Student: The target is the But2 (ubiquitin 3 binding protein) C-terminal domain-containing protein from Sordariomycetidae, possibly just one domain of it: MQFTTIVLSVLSAAAAVSAAPAQQQKRACEVKYPNALGFPINFHISKDATSNVPNDISFTIPANARGPCSLVYQFPVGTPITTTGNPALNIKALDGPATGSIVGTATFVADGQLHTINSFACRTTMGFELSIAGEAGSVNFSEVQGTGLWMTYNC

The starting design is a 66-residue minibinder: QLGLSESEAREILRIYARMYRRQKRQQGSGMSFREFLEDEVPEFLEYVMSDERQRRLLREFERAVQ

Predicted starting complex, target first:
């Protein structure tokens, strides 16, 4: 009969390894809010058979920022978001190596949860276009600090 | 929201002028740049209109986006 003591020693070593990096969990990511956020920003994104109204959002990232630079959104529960039709959004890069490409999608909901659209190598200017992905719809909301989109870096 | 430098206000106006040009090109809208700002950033527009230097800056951008 084999002694289980050797097996317990292996399990003890594995458990000790899993507890090591407590200090990494204390650091918060840096946050960058959209350019112009000193004032509420009204987003009016729409599309129908005869019109297509995208809105831009941009960020100025410190030159020494460490990547990834992640585009995220969060709408607290109860936040007014007015939509019609299909409110799904395409997110297009306006600068950098992916300029002109769709780099993510989002459907904004006031669920209080943080959602990540995508992550990028940091650049000093990071601009995005938000547009209706389908054939018709609209999305209207006001961006303020803590409500809407921002970027994280130095995580 | 108070106390924006001239360079900060110029950067905001530059961003919204680019958006306005793209929207105008795509839709052929009759909306003026000032009406666009009133819809999108009404409190920023109010700030800019409260100061003569900032009003001159706004007029520069209004002419540039014609």
């Amino acid at each position: 009969m084999q002694f289980t003591t050797i097996v317990l020693s292996v399990l003890s070593a594995a458990a000790a390894v899993s507890a090591a990096p407590a200090q990494q969990q204390k650091r918060a990511c840096e946050v960058k809010y959209p350019n112009a956020l000193g004032f509420p920003i009204n987003f009016h994104i729409s599309k129908d058979a005869t019109s297509n109204v995208p809105n831009d959002i941009s960020f100025t990232i410190p030159a020494n920022a460490r990547g990834p630079c992640s585009l995220v959104y969060q709408f607290p529960v109860g936040t007014p978001i007015t939509t019609t039709g299909n409110p799904a959004l395409n997110i297009k890069a306006l600068d950098g190596p992916a300029t002109g490409s769709i780099v993510g999608t989002a459907t904004f909901v006031a669920d209080g949860q943080l959602h990540t659209i995508n992550s990028f190598a940091c650049r000093t200017t990071m601009g995005f276009e938000l547009s209706i992905a389908g054939e018709a719809g609209s999305v209207n909301f006001s961006e303020v600090q803590g409500t809407g989109l921002w970027m994280t870096y130095n995580c | 929201q108070l106390g924006l430098s001239e360079s900060e206000a110029r950067e905001i106006l530059r961003i919204y002028a680019r958006m306005y040009r793209r929207q105008k090109r795509q839709q052929g809208s009759g909306m003026s740049f000032r009406e666009f700002l009133e819809d999108e950033v009404p409190e920023f527009l109010e700030y800019v209109m409260s100061d003569e230097r900032q009003r001159r800056l706004l007029r520069e951008f209004e002419r540039a986006v014609q």

Where do they meet?

Tutor: On target strands carrying I41 to H44, N55 to S58 and E129, and on loops carrying N35, A36, F39 and P40. Binder helix 1 runs from target N35 and A36 across to D56 and V53. Helix 2 makes backbone hydrogen bonds with target N42 and H44, and helix 3 lies against F39 and P40. All structures and binding verdicts here come from computed models, not measurements. Each design is compared with the template, the best so far.

Student: Binder V41, between helices 2 and 3, rests against target I41. Is V41P enhancing, neutral or detrimental for affinity?

Tutor: Detrimental, by prediction, and the model cannot place the binder reliably. Proline restricts the backbone and lacks valine's branch, either of which could spoil the fit.

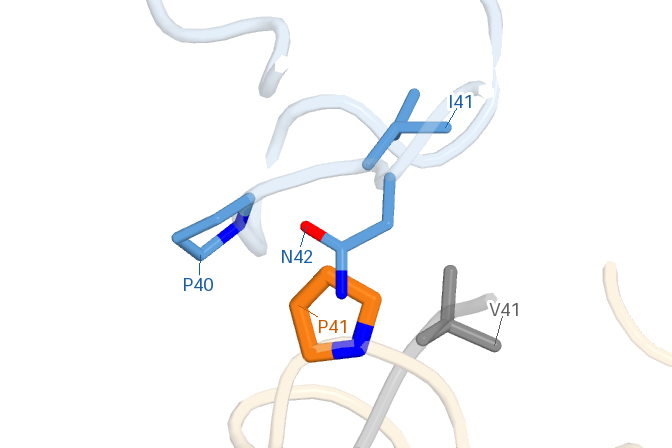
V41P laid onto the earlier pose near target P40, I41 and N42, with the old side chain gray, the new one orange and target residues blue. These views use one predicted model apiece and draw its polar contacts as dashes; only those that persist from model to model count as bonds in the text.

Student: Binder F44, in helix 3, leans on target F39. Does F44L reduce affinity?

Tutor: Yes, predicted affinity decreases, and the docking becomes uncertain. Leucine is hydrophobic too, so the broad aromatic face probably matters.

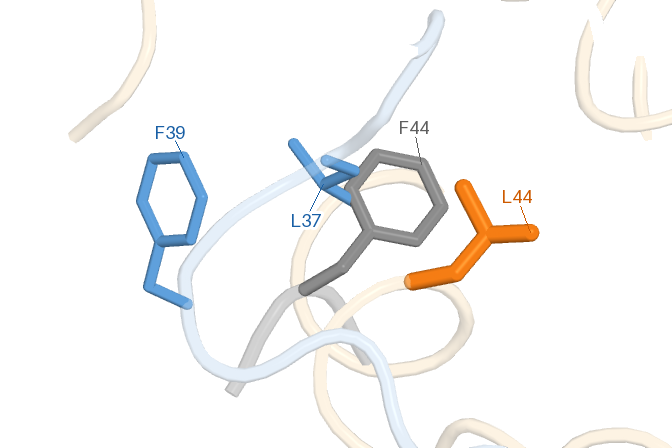
F44L with target L37 and F39.

Student: Binder M19, in helix 1, lies against target D56. How does M19F affect recognition?

Tutor: Predicted recognition suffers, with no dependable binding mode. A rigid ring may not fit where flexible methionine does.

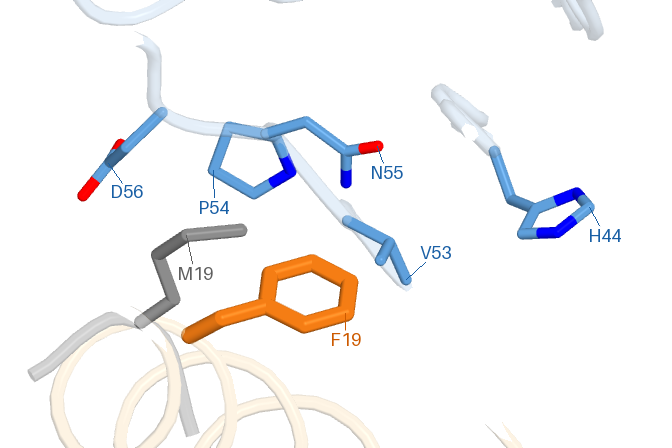
M19F with target H44 and V53 to D56.

Student: Binder E40, in helix 2, hydrogen-bonds backbone to backbone with target N42. Assume E40N is introduced. Is binding predicted to drop?

Tutor: No, it's predicted to rise sharply, and this becomes the template. The backbone bond is unchanged, so the contacts don't explain the gain. Removing a negative charge near target D56 may help.

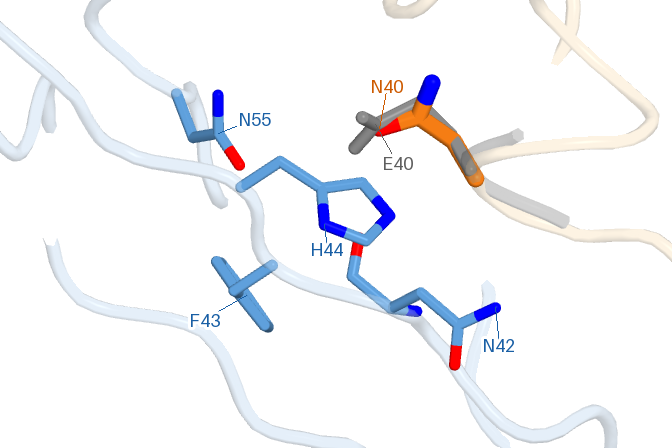
E40N with target N42, F43, H44 and N55.

Student: Binder E43, in helix 3, touches target F39 and P40. With E43Q, is the complex more or less stable?

Tutor: Less stable, in the model. Glutamine touches the same residues, leaving the loss unexplained. Removing a negative charge evidently doesn't help everywhere.

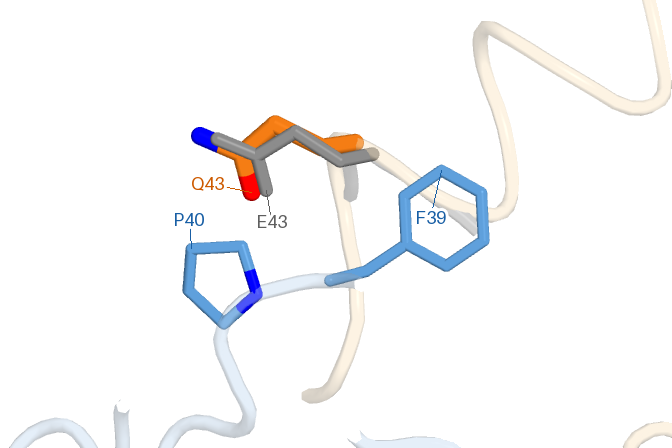
E43Q with target F39 and P40.

Student: Binder R22, in helix 1, forms salt bridges with target D56 and E129 and contacts P54. After R22K, is binding more or less avid?

Tutor: Apparently neither; predicted binding is about unchanged, so the template keeps arginine. Lysine gives up P54 but preserves the salt bridges, suggesting that a long, positive side chain is what counts.

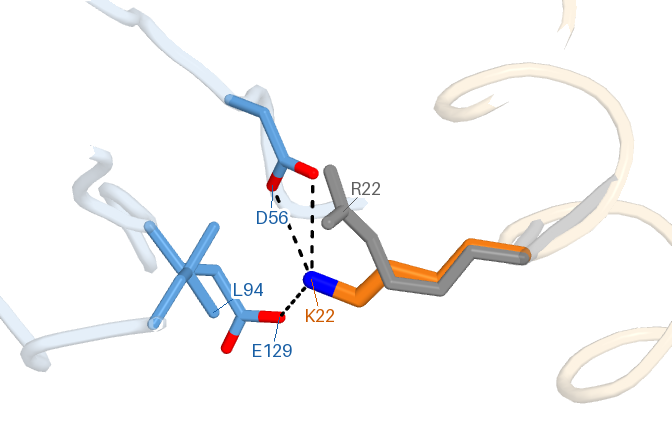
R22K with target D56, L94 and E129, the old binder laid onto the new pose.

Student: Back at binder V41, against target I41, how would you classify V41D?

Tutor: As strongly detrimental in the prediction, with no trustworthy placement. Putting a charge against isoleucine probably costs aspartate its surrounding water and offers nothing in return.

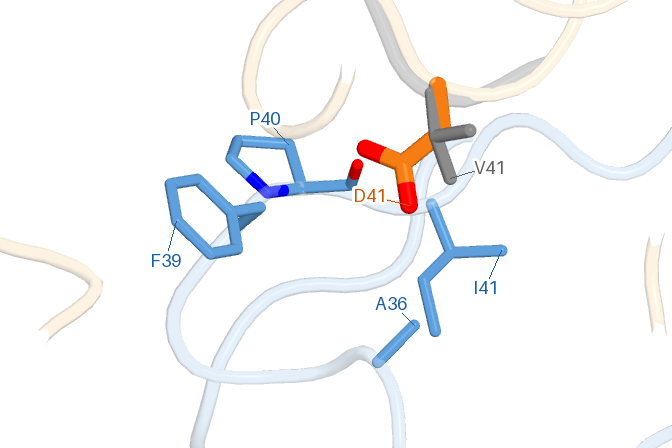
V41D laid onto the earlier pose near target A36, F39, P40 and I41.

Student: In this template, binder M19 touches target N55 and D56. Does M19R reduce affinity?

Tutor: Yes, predicted affinity falls steeply, and the model finds no convincing arrangement. An acidic neighbour doesn't guarantee a salt bridge, and the space may be too confined for arginine's charged tip.

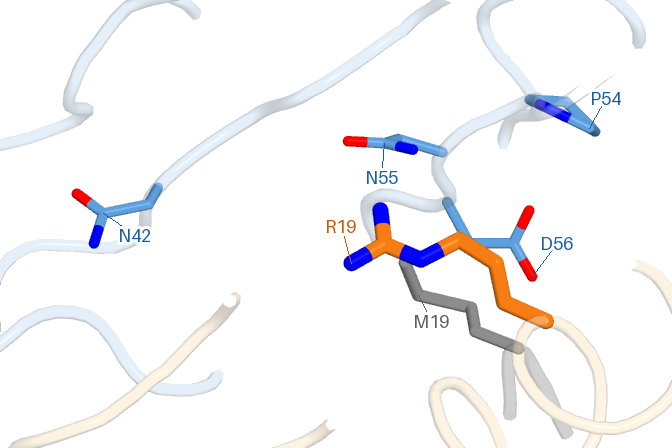
M19R with target N42, P54, N55 and D56.

Student: What does V41A do to recognition, at that same binder contact with target I41?

Tutor: Predicted recognition suffers badly, and the pose is again uncertain. Alanine brings neither charge nor proline's constraint, so valine's branched hydrophobic bulk itself seems necessary.

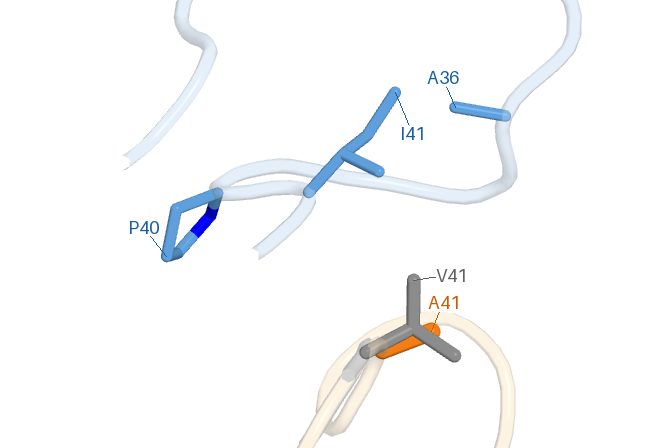
V41A with target A36, P40 and I41.

Student: Binder P42, at the start of helix 3, only grazes target N42. With P42V, is binding predicted to drop?

Tutor: Yes, it's predicted to drop a long way, leaving no reliable pose. So faint a contact can't explain that. Proline may instead shape the turn that positions binder residues 40 and 41.

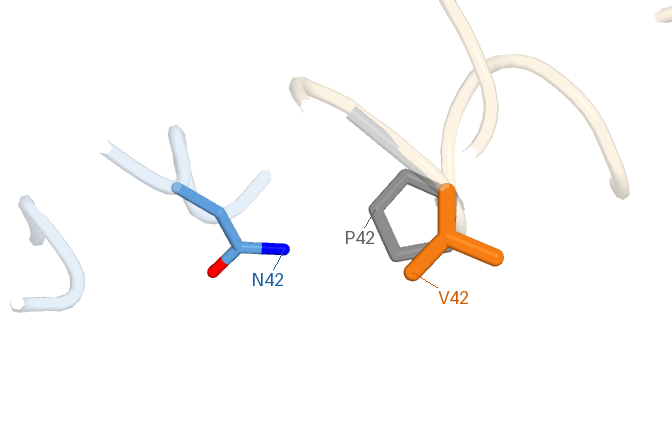
P42V with target N42.

Student: Binder Q23, in helix 1, just brushes target V53. Does Q23R make the complex more or less stable?

Tutor: More stable, as modelled, and it joins E40N in the template. The longer arginine hydrogen-bonds to the backbone of target P54. Binder Y16, M19 and R22 gain contacts with target A36, I57 and L94, respectively, while binder D39 loses its backbone bonds to target N42 and H44. The benefit may come from this wider resettling.

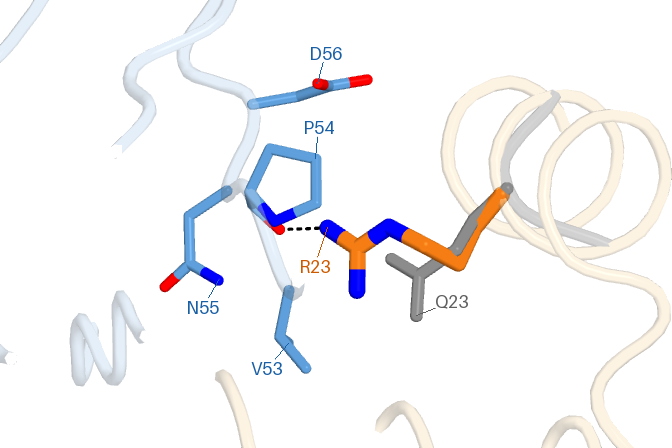
Q23R with target V53 to D56, the old binder laid onto the new pose.

Student: Binder M19 now sits against target D56 and I57. After M19Y, is binding more or less avid?

Tutor: Much less avid, the prediction says. Tyrosine touches target D56, S58, L94, D95 and G127 and hydrogen-bonds to D95. But binder Y16, R23 and V41 lose their hold on target A36, P54 and I41. The ring seems to gain local contacts by displacing the rest of the binder.

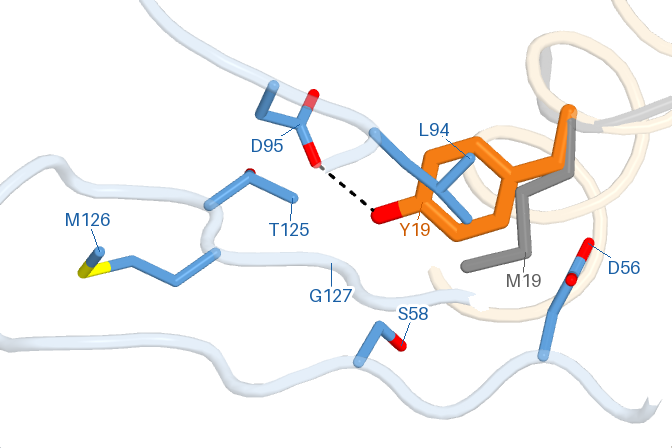
M19Y with target D56, S58, L94, D95 and T125 to G127, the old binder laid onto the new pose.

Student: Binder L2, in the opening loop, has no consistent target contact. Is L2Q enhancing, neutral or detrimental?

Tutor: Predicted to be neutral, so leucine stays. Glutamine reaches target F39, but a contact from a probably mobile chain end seems to add little.

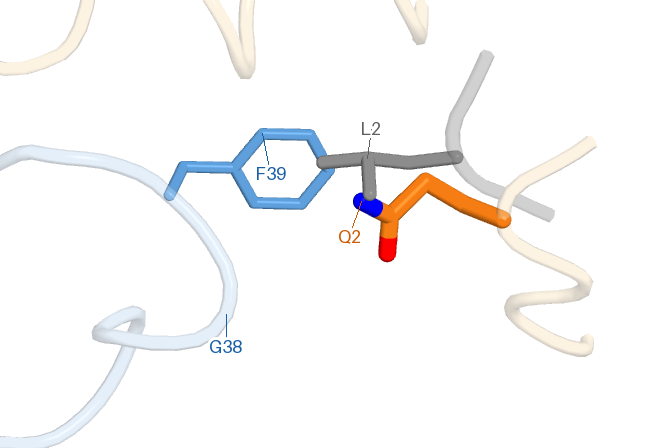
L2Q with target G38 and F39.

Student: Binder N40 holds the backbone bond to target N42. Does N40R reduce affinity?

Tutor: No, predicted affinity increases, and this is the new template. Arginine keeps that bond, adds hydrogen bonds to the backbones of target N42 and D56, and lies against F43 and N55. Its reach and hydrogen-bond donors probably suit these exposed backbone oxygens. Binder M19 also gains target S58, though binder R23 loses its bond to P54.

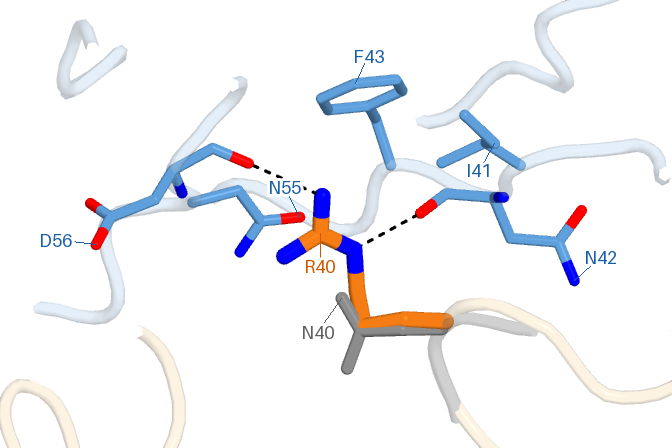
N40R with target I41, N42, F43, N55 and D56.

Student: Binder R40 now engages target N42, F43, N55 and D56. What is the effect of R40Y on recognition?

Tutor: It suffers, in the model. Tyrosine keeps the backbone pairing with target N42, but turns to target H44, touching it and bonding to its backbone. Binder D39 regains its backbone bonds, while binder M19 slips off target I57 and S58. The exchange apparently can't make up for arginine's network.

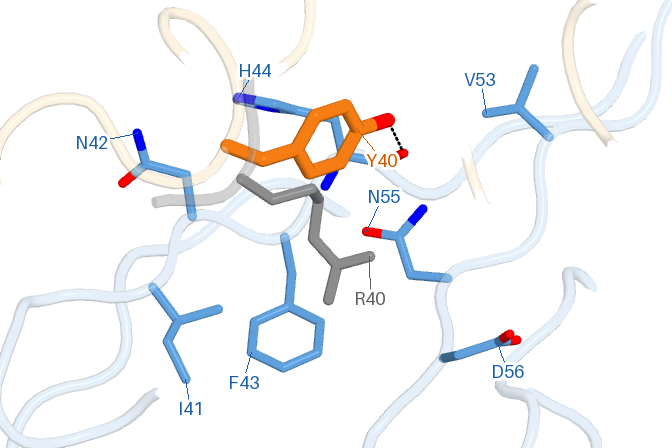
R40Y with target I41 to H44, V53, N55 and D56.

Student: Binder F44 still rests on target F39. Assuming F44H, is binding predicted to drop?

Tutor: Yes, it's predicted to drop. Histidine contacts target L37, G38 and F39 and bonds to F39's backbone, but binder L2, L4 and Y47 all come away from F39. The smaller, polar ring probably fails to hold that hydrophobic cluster together.

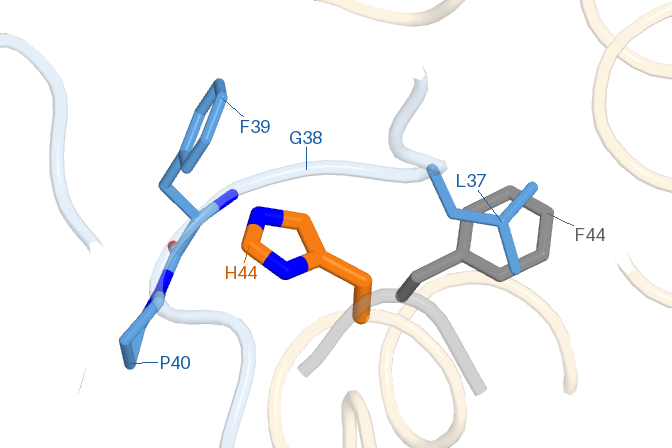
F44H with target L37 to P40.

Student: Binder R22 bridges target D56 and E129 and now also touches L94. With R22N, is the complex more or less stable?

Tutor: Far less stable, by prediction. Asparagine hardly reaches target D56, and the salt bridges vanish. Since lysine was tolerated, the likely cause is lost charge and length.

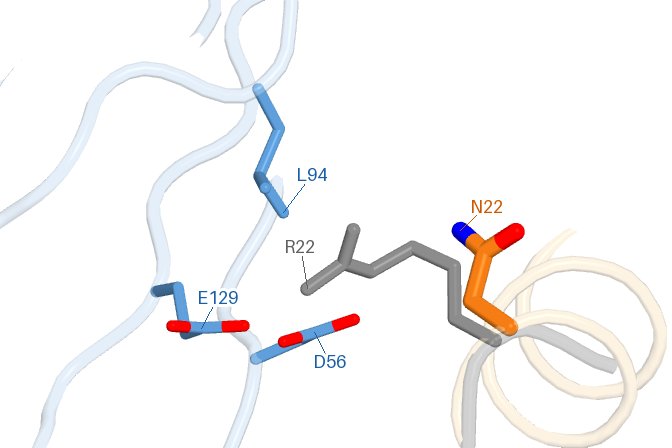
R22N with target D56, L94 and E129.

Student: And F44K, replacing the binder ring that lies on target F39? More or less avid?

Tutor: Much less avid, as computed. Lysine contacts target L37 and G38 instead, and binder L2 and L4 also leave F39. Together with leucine and histidine, this suggests that the spot needs a nonpolar aromatic ring.

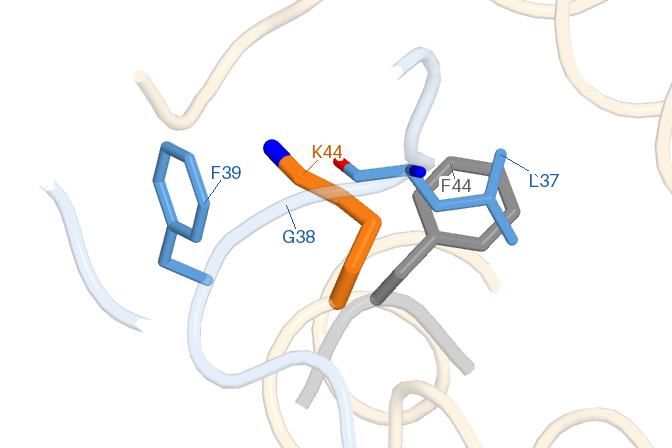
F44K with target L37, G38 and F39.

Student: Binder I15, in helix 1, touches target N35. How would you classify I15Y?

Tutor: Detrimental, according to the model. Tyrosine touches target N35 and A36 and hydrogen-bonds to S58. However, binder R18 loses its salt bridge with target D95, and binder M19 loses I57 and S58. The larger ring probably nudges helix 1 out of place.

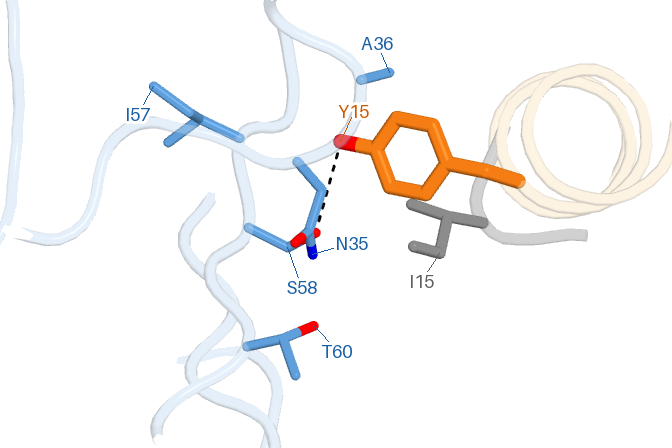
I15Y with target N35, A36, I57, S58 and T60.

Student: Which design is best overall?

Tutor: The one carrying Q23R+E40R, with position 40 reached by way of asparagine. It is predicted to bind far better than the start, with a confidently modelled interface: QLGLSESEAREILRIYARMYRRRKRQQGSGMSFREFLEDRVPEFLEYVMSDERQRRLLREFERAVQ

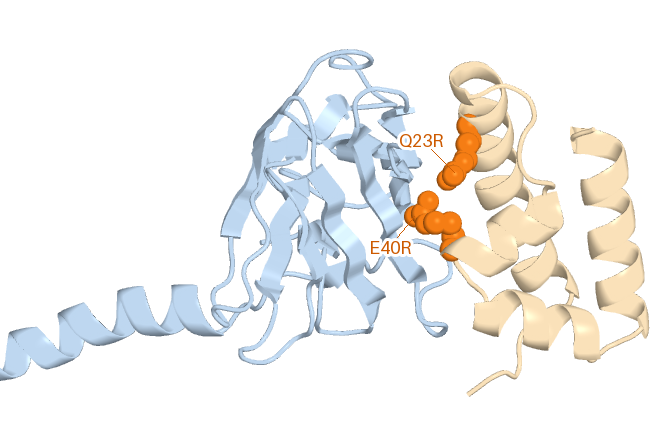
The final complex, with the target pale blue, the binder pale orange and the side chains that differ from the start as orange spheres.

Student: So what does this target want from a binder?

Tutor: The predictions favor hydrophobic cover for target F39 and I41. That means phenylalanine at binder position 44, supported by L2, L4 and Y47, and valine at 41, followed by proline at 42. Glutamate is preferred to glutamine at 43.

Along the strands, they favor backbone pairing with target N42 from binder position 40, where arginine does best and also reaches the backbone of target D56. Target D56 and E129 call for a long, positive side chain at binder 22, either arginine or lysine. Slim, uncharged methionine suits 19, and isoleucine suits 15. Arginine is favored over glutamine at 23, although its own hydrogen bond doesn't persist in the final model.

They disfavor glutamate at binder 40, rings or arginine at 19, tyrosine at 15, a short neutral residue at 22, and every replacement tried at 41, 42 and 44. Be wary, too, of a new hydrogen bond that comes at the expense of the surrounding packing.